# Designing a minibinder for ribosome-binding factor A

The target is ribosome-binding factor A from Bacillota.

Target sequence: MKKVRTDRISEEIKRELAQIVPGRIKDPRVTGLVSITAVEVTNDLSYAKVYVTRYGNQTQEEKDSLLKGLEKASGFIRGELGKNIKIRHVPQLLFTLDTSLEYGAKIDSLINKVKEPKDESNNGHSEDN

Starting binder: DEEEIRRLMRDIEEAVDRENVRLAKYLLNIMDQYLLANPDADPEYFRFYRRIKRRYERLKRRQ

This is the structural model for those sequences.
């Protein structure tokens, strides 16, 4: 299967998951503004790696809890996915957190703090310099 | 909830204002999926999304 076809299937799965995951899961660990950032399917469609995120700042325990809730709901999610996508076999779902942009936003915050050092930061900090 | 969505909308606008394309893209994906999952959400949210998406696309082209 060529990369173009797996990309199309990945986008279709992502679109369907974006409706199912934030709106139809009843597990209390799956709450808030949950979003699907990417889906990567294997060439044989056996597995789909589903990258998820949740808006806002969260502890590691809250992030782990989200993944556990998604894993427990995976049978339900696959069932819903199969209703709407024309594929012979619904892949197994492997949920992982997308923290790449969380690091970027966190680093931007740290950079702003560092640019205003406590001693020689007079011109570089507090006031817009 | 409604407070959280309004906070997201403010964060999107701030990211676009600061020309942070990467953060804006990330937050817009969250907003897009919220609207996809909630077709009867407040029409104001859809109007905001269309407006800010245009600003984001213009910003992206300049980079």
């Amino acid at each position: 299967m060529k990369k173009v076809r797996t990309d199309r299937i990945s986008e279709e799965i992502k679109r369907e998951l974006a409706q199912i995951v934030p709106g139809r899961i009843k597990d209390p660990r799956v709450t808030g503004l949950v979003s699907i950032t990417a889906v990567e399917v294997t060439n044989d469609l056996s597995y789909a790696k589903v990258y998820v995120t949740r808006y806002g700042n969260q502890t590691q325990e809250e992030k782990d809890s989200l993944l556990k809730g998604l894993e427990k709901a995976s049978g339900f999610i696959r069932g819903e996915l199969g209703k709407n996508i024309k594929i012979r076999h619904v892949p197994q779902l492997l949920f992982t957190l997308d923290t790449s942009l969380e690091y970027g936003a966190k680093i931007d915050s740290l950079i702003n703090k560092v640019k205003e050092p406590k001693d020689e930061s007079n011109n570089g900090h507090s006031e817009d310099n | 909830d409604e407070e959280e969505i309004r906070r997201l909308m403010r964060d999107i606008e701030e990211a676009v204002d600061r020309e942070n394309v990467r953060l804006a893209k990330y937050l817009l994906n969250i907003m897009d999926q919220y609207l996809l999952a909630n077709p009867d959400a407040d029409p104001e949210y859809f109007r905001f999304y269309r407006r800010i998406k245009r600003r984001y696309e213009r910003l992206k082209r300049r980079q």

All structures and binding outcomes here are computed from modelled interfaces, not measured.

1. The starting binder is the first working design. Its Asp11, in helix 1, hydrogen-bonds to target Tyr55, and its Asn29, in helix 2, to target Ser35 and the Ile36 backbone. Would D11P/N29G be predicted to bind better or worse? Result: Far worse, with no reliable binding pose. Both polar side chains are lost, and proline and glycine both tend to destabilise helices. Either substitution could be responsible.

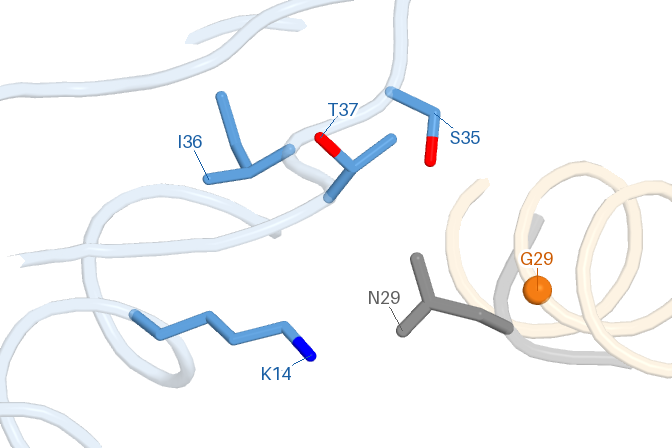
N29G near target Ser35 and Ile36, with the old side chain gray, the new one orange and target residues blue. Each close-up shows one of several predicted models, with close polar atoms joined by dashes; the description keeps to bonds found in a majority of the models.

2. Binder Glu4, in helix 1, lies against target Leu33 and Tyr55. What does E4V do to predicted binding? Result: Nothing notable, and the working design stands. Valine touches the same residues, suggesting that this contact does not need a charge.

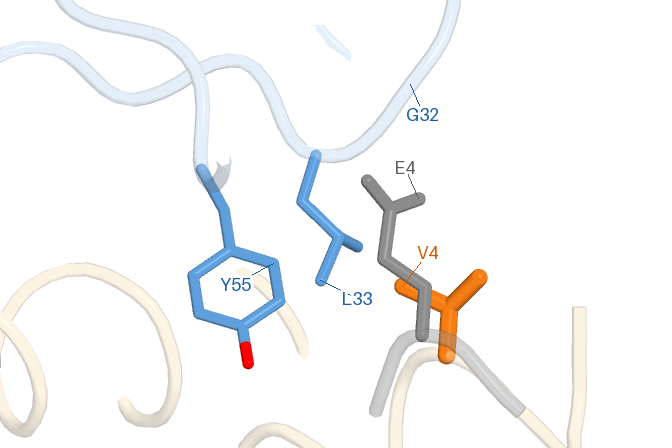
E4V beside target Leu33 and Tyr55.

3. In helix 2, binder Tyr26 hydrogen-bonds to target Thr53 and rests against it and Leu101, while binder Leu27 touches target Tyr55. Is Y26I/L27I predicted to be favourable or unfavourable? Result: Unfavourable. The binder shifts: Ile26 meets target Ser100 and Leu101, Ile27 meets Leu101, and binder Arg18 gains a hydrogen bond to target Asn112. Isoleucine lacks tyrosine's reach and hydroxyl, and these gains apparently do not repay the contacts lost with Thr53 and Tyr55.

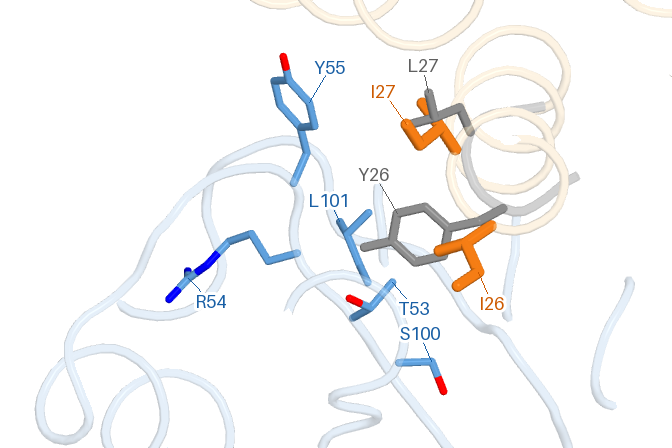
Y26I/L27I with target Thr53, Tyr55, Ser100 and Leu101.

4. Binder Ile30, in helix 2, sits against target Ser35 and Tyr55. Should I30D bind better or worse than the working design? Result: Far worse in the prediction, which finds no dependable pose. Aspartate probably brings a charge into a sheltered spot, where shedding its water is costly.

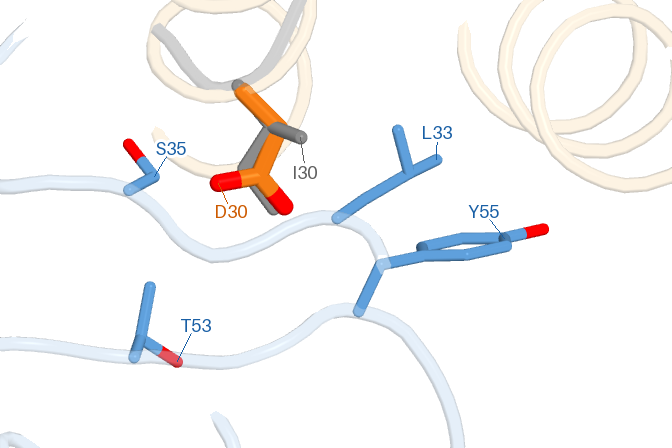
I30D laid onto the earlier pose, near target Ser35, Thr53 and Tyr55.

5. In helix 2, binder Arg22 grazes target Leu101 and Gly104, and binder Leu23 grazes Leu101. What is R22L/L23I expected to do to binding? Result: It weakens binding. Leu22 makes no lasting contact, Ile23 only brushes target Leu101, Gly104, Ala105 and Asp108, and binder Tyr26 picks up target Ser100. These faint changes do not clearly explain the loss.

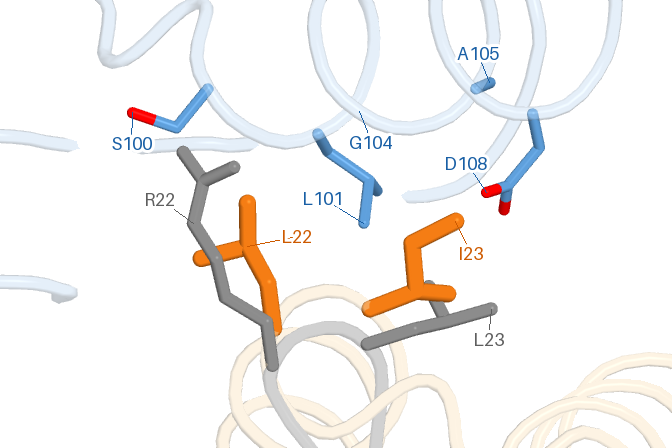
R22L/L23I near target Leu101, Gly104, Ala105 and Asp108.

6. Glutamate reaches further than aspartate. With binder Ile30 resting on target Ser35 and Tyr55, is I30E predicted to be favourable or unfavourable? Result: Strongly unfavourable, leaving the binder's placement uncertain. The extra length does not help, which suggests that the trouble is more than aspartate's shortness.

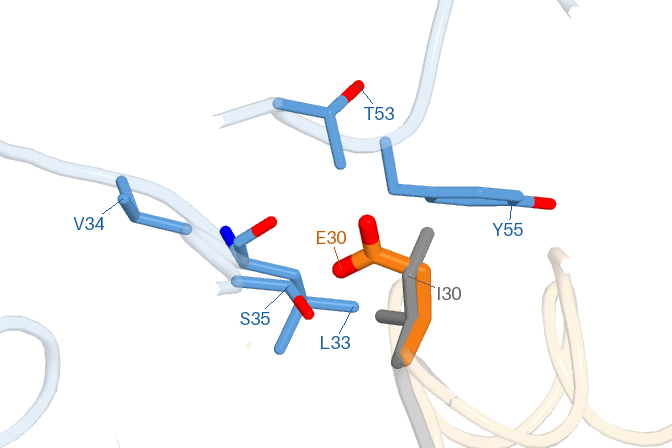
I30E laid onto the earlier pose, near target Leu33, Ser35 and Tyr55.

7. Binder Glu2, at the start of helix 1, has no persistent contact with the target. Would E2D be predicted to bind better or worse? Result: Better, and it becomes the working design. Asp2 also stays clear of the target, so contacts do not explain the gain. Aspartate often suits the beginning of a helix, but that is only a possible reason.

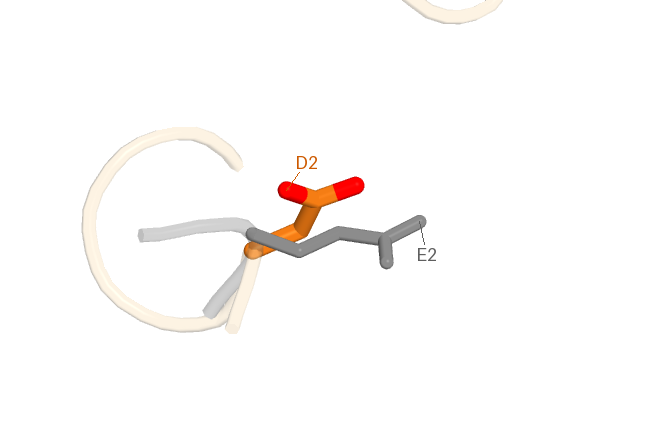
E2D, with no target residue close enough to draw.

8. Binder Ile30 now touches target Thr53 as well as Ser35 and Tyr55. What does I30R do to predicted binding? Result: It weakens binding severely, and no trustworthy pose emerges. A positive side chain fares as badly as the negative ones, so the site appears to need a nonpolar residue. Arginine's bulk may add to the cost.

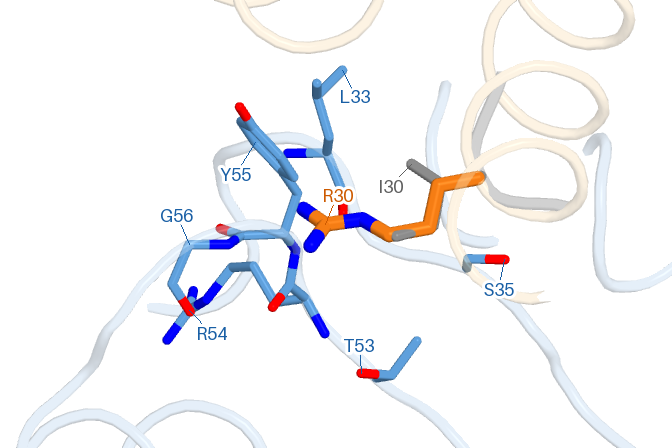
I30R laid onto the earlier pose, near target Ser35, Thr53 and Tyr55.

9. In helix 1, binder Asp11 hydrogen-bonds to target Tyr55, while binder Arg18 has no stable partner. Is D11Y/R18K expected to be favourable or unfavourable? Result: Highly unfavourable, with no convincing arrangement of the complex. The likelier cause is replacing a small hydrogen-bond acceptor with a large ring, since R18K is conservative, but neither is tested alone.

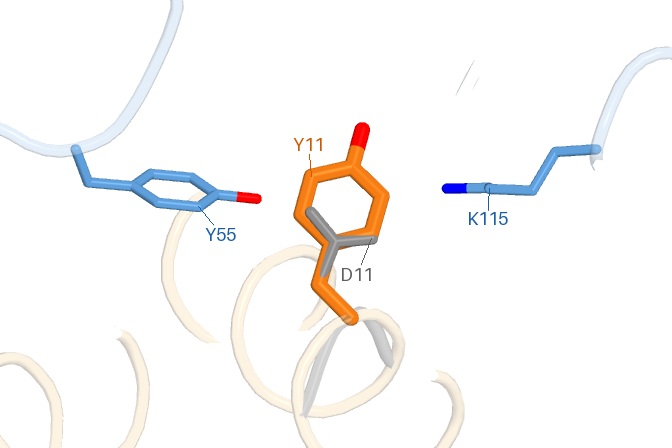
D11Y laid onto the earlier pose, near target Tyr55 and Lys115.

10. Binder Asn29 and Gln33, in helix 2, both hydrogen-bond to the backbone of target Ile36. Asn29 also bonds to target Ser35, and Gln33 lies against target Ala18, Ser35 and Ile36. Should N29Q/Q33Y bind better or worse? Result: Far worse by prediction, and the pose becomes unreliable. A strand's backbone offers hydrogen bonds at fixed positions, so lengthening one amide and swapping the other for a ring plausibly spoils the fit.

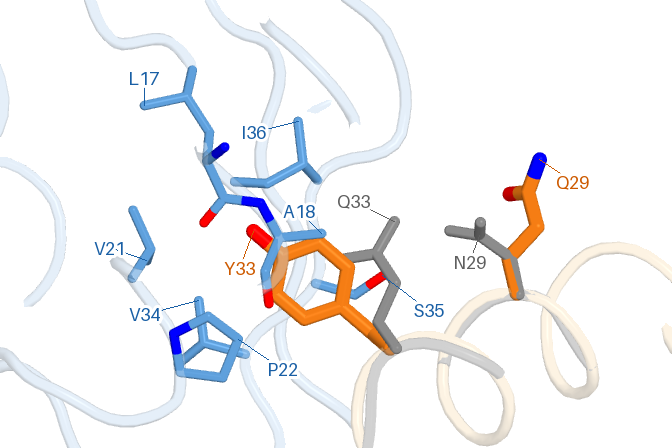
N29Q/Q33Y laid onto the earlier pose, near target Ala18, Ser35 and Ile36.

11. Binder Arg7, in helix 1, leans on target Tyr55, and binder Ala37, in helix 2, skims target Ala18, Gln19 and Pro22. What does R7S/A37V do to predicted binding? Result: It strengthens binding, and both substitutions join the working design. Ser7 stays against Tyr55 and hydrogen-bonds to it, with backbone bonding as well, while Val37 settles against Gln19. A short hydroxyl side chain may suit the tyrosine, and valine may fill space that alanine leaves open. Their separate shares are unknown.

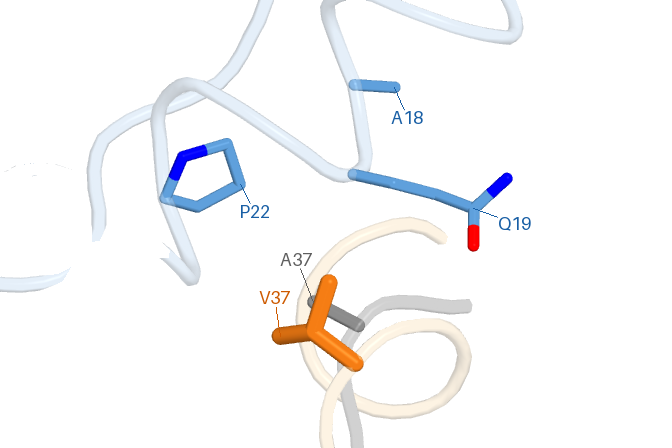
A37V beside target Ala18, Gln19 and Pro22.

12. Binder Leu8, in helix 1, touches target Leu33 and Tyr55 and makes a backbone hydrogen bond with the latter. Binder Gln33 touches target Ala18, Ser35 and Ile36, bonding to the Ile36 backbone. Is L8Y/Q33N predicted to be favourable or unfavourable? Result: Very unfavourable, with no well-defined pose. Tyrosine may crowd leucine's place, asparagine may fall short of the strand, or both.

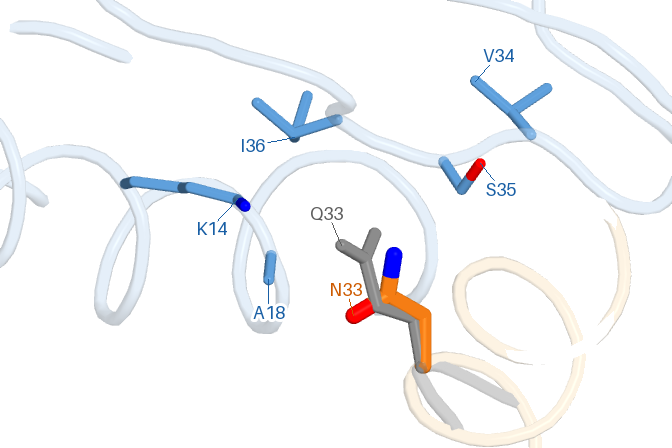
Q33N laid onto the earlier pose, near target Ala18, Ser35 and Ile36.

13. Binder Asp1, at the chain's start, makes no lasting target contact, and binder Arg18 just brushes target Asn112. Would D1S/R18Q be predicted to bind better or worse? Result: Neither; about the same, so it is not kept. Neither new residue engages the target, and binder Glu4 loses touch with target Tyr55. All these positions seem peripheral.

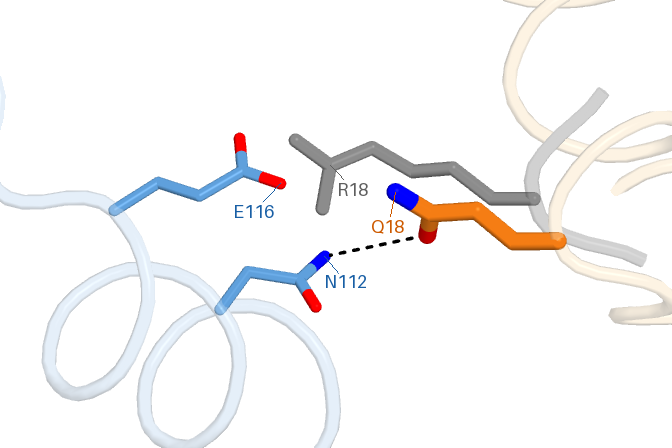
R18Q near target Asn112 and Glu116.

14. Binder Glu4 lies against target Leu33 and Tyr55, and binder Ile30 against target Thr53 and Tyr55. What is E4D/I30L expected to do to binding? Result: It weakens binding. The shorter Asp4 retains only Leu33, while Leu30 keeps Tyr55 but trades Thr53 for Ser35. Either lost contact could matter, and this design cannot separate them.

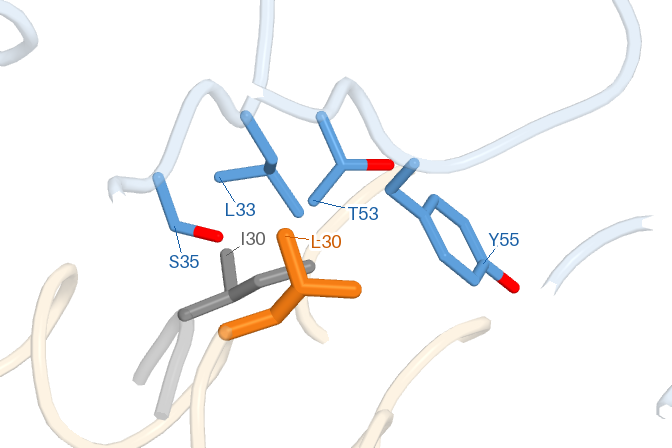
I30L among target Ser35, Thr53 and Tyr55.

15. In helix 2, binder Leu23 scarcely reaches target Leu101, and binder Leu36 rests on target Ala18 and Gln19. Is L23Y/L36G predicted to be favourable or unfavourable? Result: Favourable, and both are carried into the working design. Tyr23 lies against Ala105 and Lys106 in a target helix, while Gly36 only grazes Gln19. A ring can cover alanine and the hydrocarbon stem of lysine, which may outweigh the contact lost at position 36, though neither substitution is isolated.

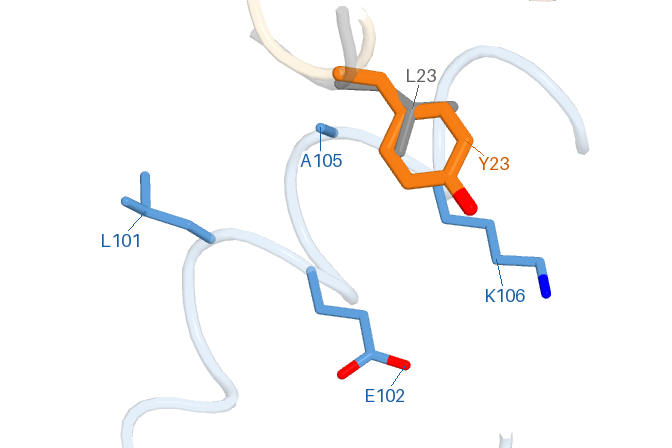
L23Y beside target Leu101, Ala105 and Lys106.

16. Binder Asn20, in the loop between helices 1 and 2, hydrogen-bonds to the backbone of target Ala105. Should N20D bind better or worse than the working design? Result: Neither; predicted binding holds steady, and Asn20 stays. Aspartate loses the bond and puts a negative charge near target Asp108. Both would usually be costly, so this loop may be exposed or flexible enough to absorb the change.

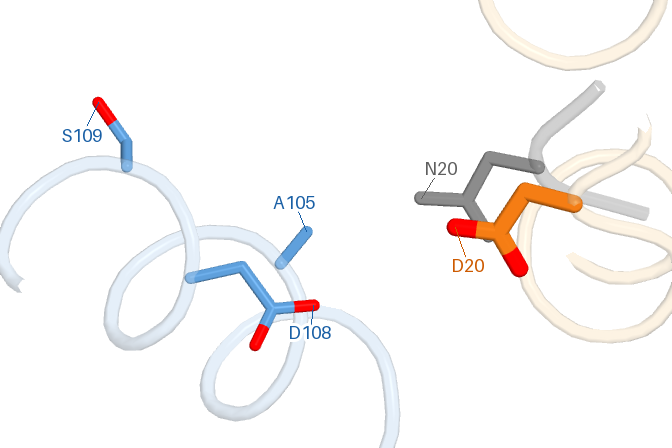
N20D near target Ala105, Asp108 and Ser109.

17. Binder Ile30 still sits against target Thr53 and Tyr55. What does I30L alone do to predicted binding? Result: It weakens binding. Leu30 keeps Tyr55 but loses Thr53, while binder Arg18 gains contact with target Lys113 and binder Asn29 a hydrogen bond to target Ser35. Leucine is as large and nonpolar as isoleucine, so shape seems to matter here too. This substitution could also account for the loss in design 14.

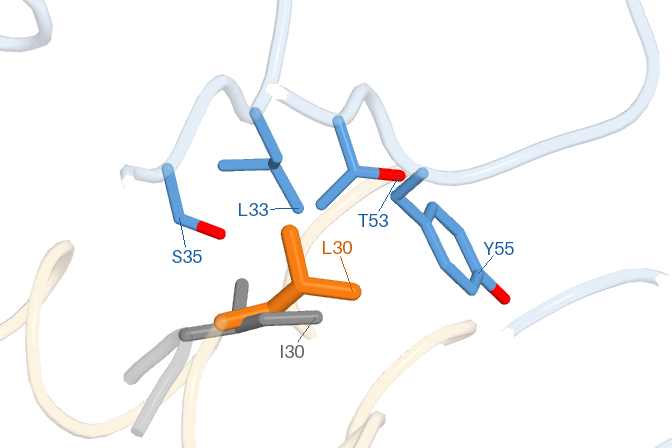
I30L with target Leu33, Ser35, Thr53 and Tyr55.

18. In helix 2, binder Tyr34 touches target Leu33, and binder Gly36 lightly meets target Gln19. Is Y34W/G36L predicted to be favourable or unfavourable? Result: Unfavourable, so the working design stands. Trp34 keeps the Leu33 contact and Leu36 lies against Gln19, leaving no obvious explanation. Tryptophan may fit less well, or glycine may be preferable at position 36.

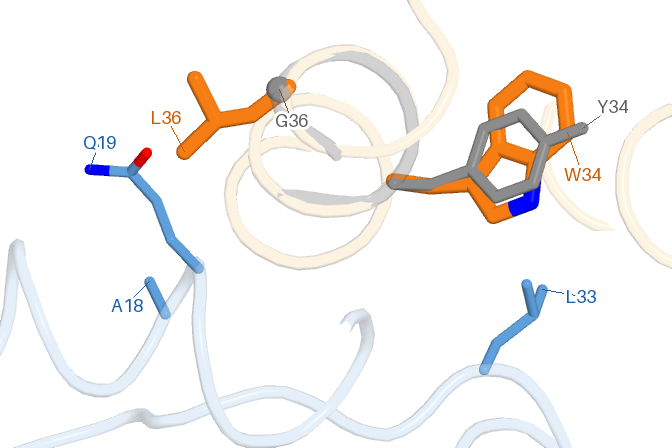
Y34W/G36L near target Ala18, Gln19 and Leu33.

The best design is design 15, which carries E2D/R7S/L23Y/L36G/A37V. It is predicted to bind far better than the starting binder, and its interface is modelled with confidence.

Final binder: DDEEIRSLMRDIEEAVDRENVRYAKYLLNIMDQYLGVNPDADPEYFRFYRRIKRRYERLKRRQ

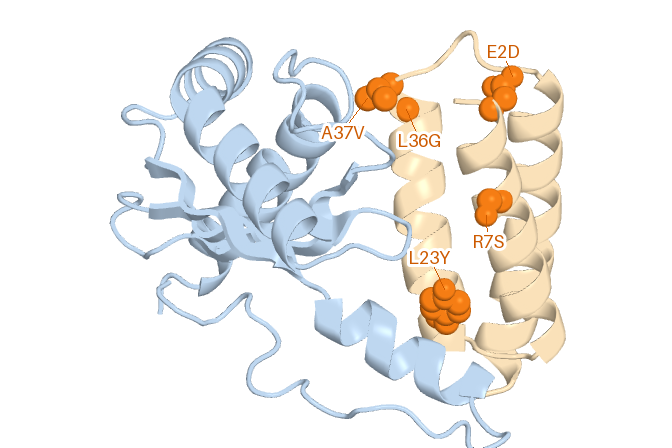
The whole final complex, with the target pale blue, the binder pale orange and side chains that differ from the start as orange spheres.

The predictions favour a binder that surrounds target Tyr55 and the neighbouring Leu33. Helix 1 does this with a small hydroxyl at Ser7, an aliphatic Leu8 and a hydrogen-bond acceptor at Asp11, while position 4 tolerates glutamate or valine. Helix 2 adds Leu27, Tyr34 and, most clearly, Ile30, whose branched nonpolar side chain spans target Thr53 and Tyr55.

On either side, the favoured design uses amides and rings. Binder Asn29 and Gln33 hydrogen-bond to the target Ile36 backbone, Tyr26 bonds to target Thr53 and Glu102 while covering Leu101, and Tyr23 covers target Ala105 and Lys106. At the far end, Val37 meets target Gln19, Pro22 and Gly23, with glycine accepted at binder position 36. Binder positions 1, 18 and 20 look more forgiving, and Asp2 is favoured without touching the target.

The predictions weigh most directly against a charge, or even leucine, at binder position 30. On the less certain evidence of paired substitutions, they also discourage helix breakers within the contact region, large rings at positions 8, 11 and 33, changes in amide length at 29 and 33, and isoleucine at 26 and 27.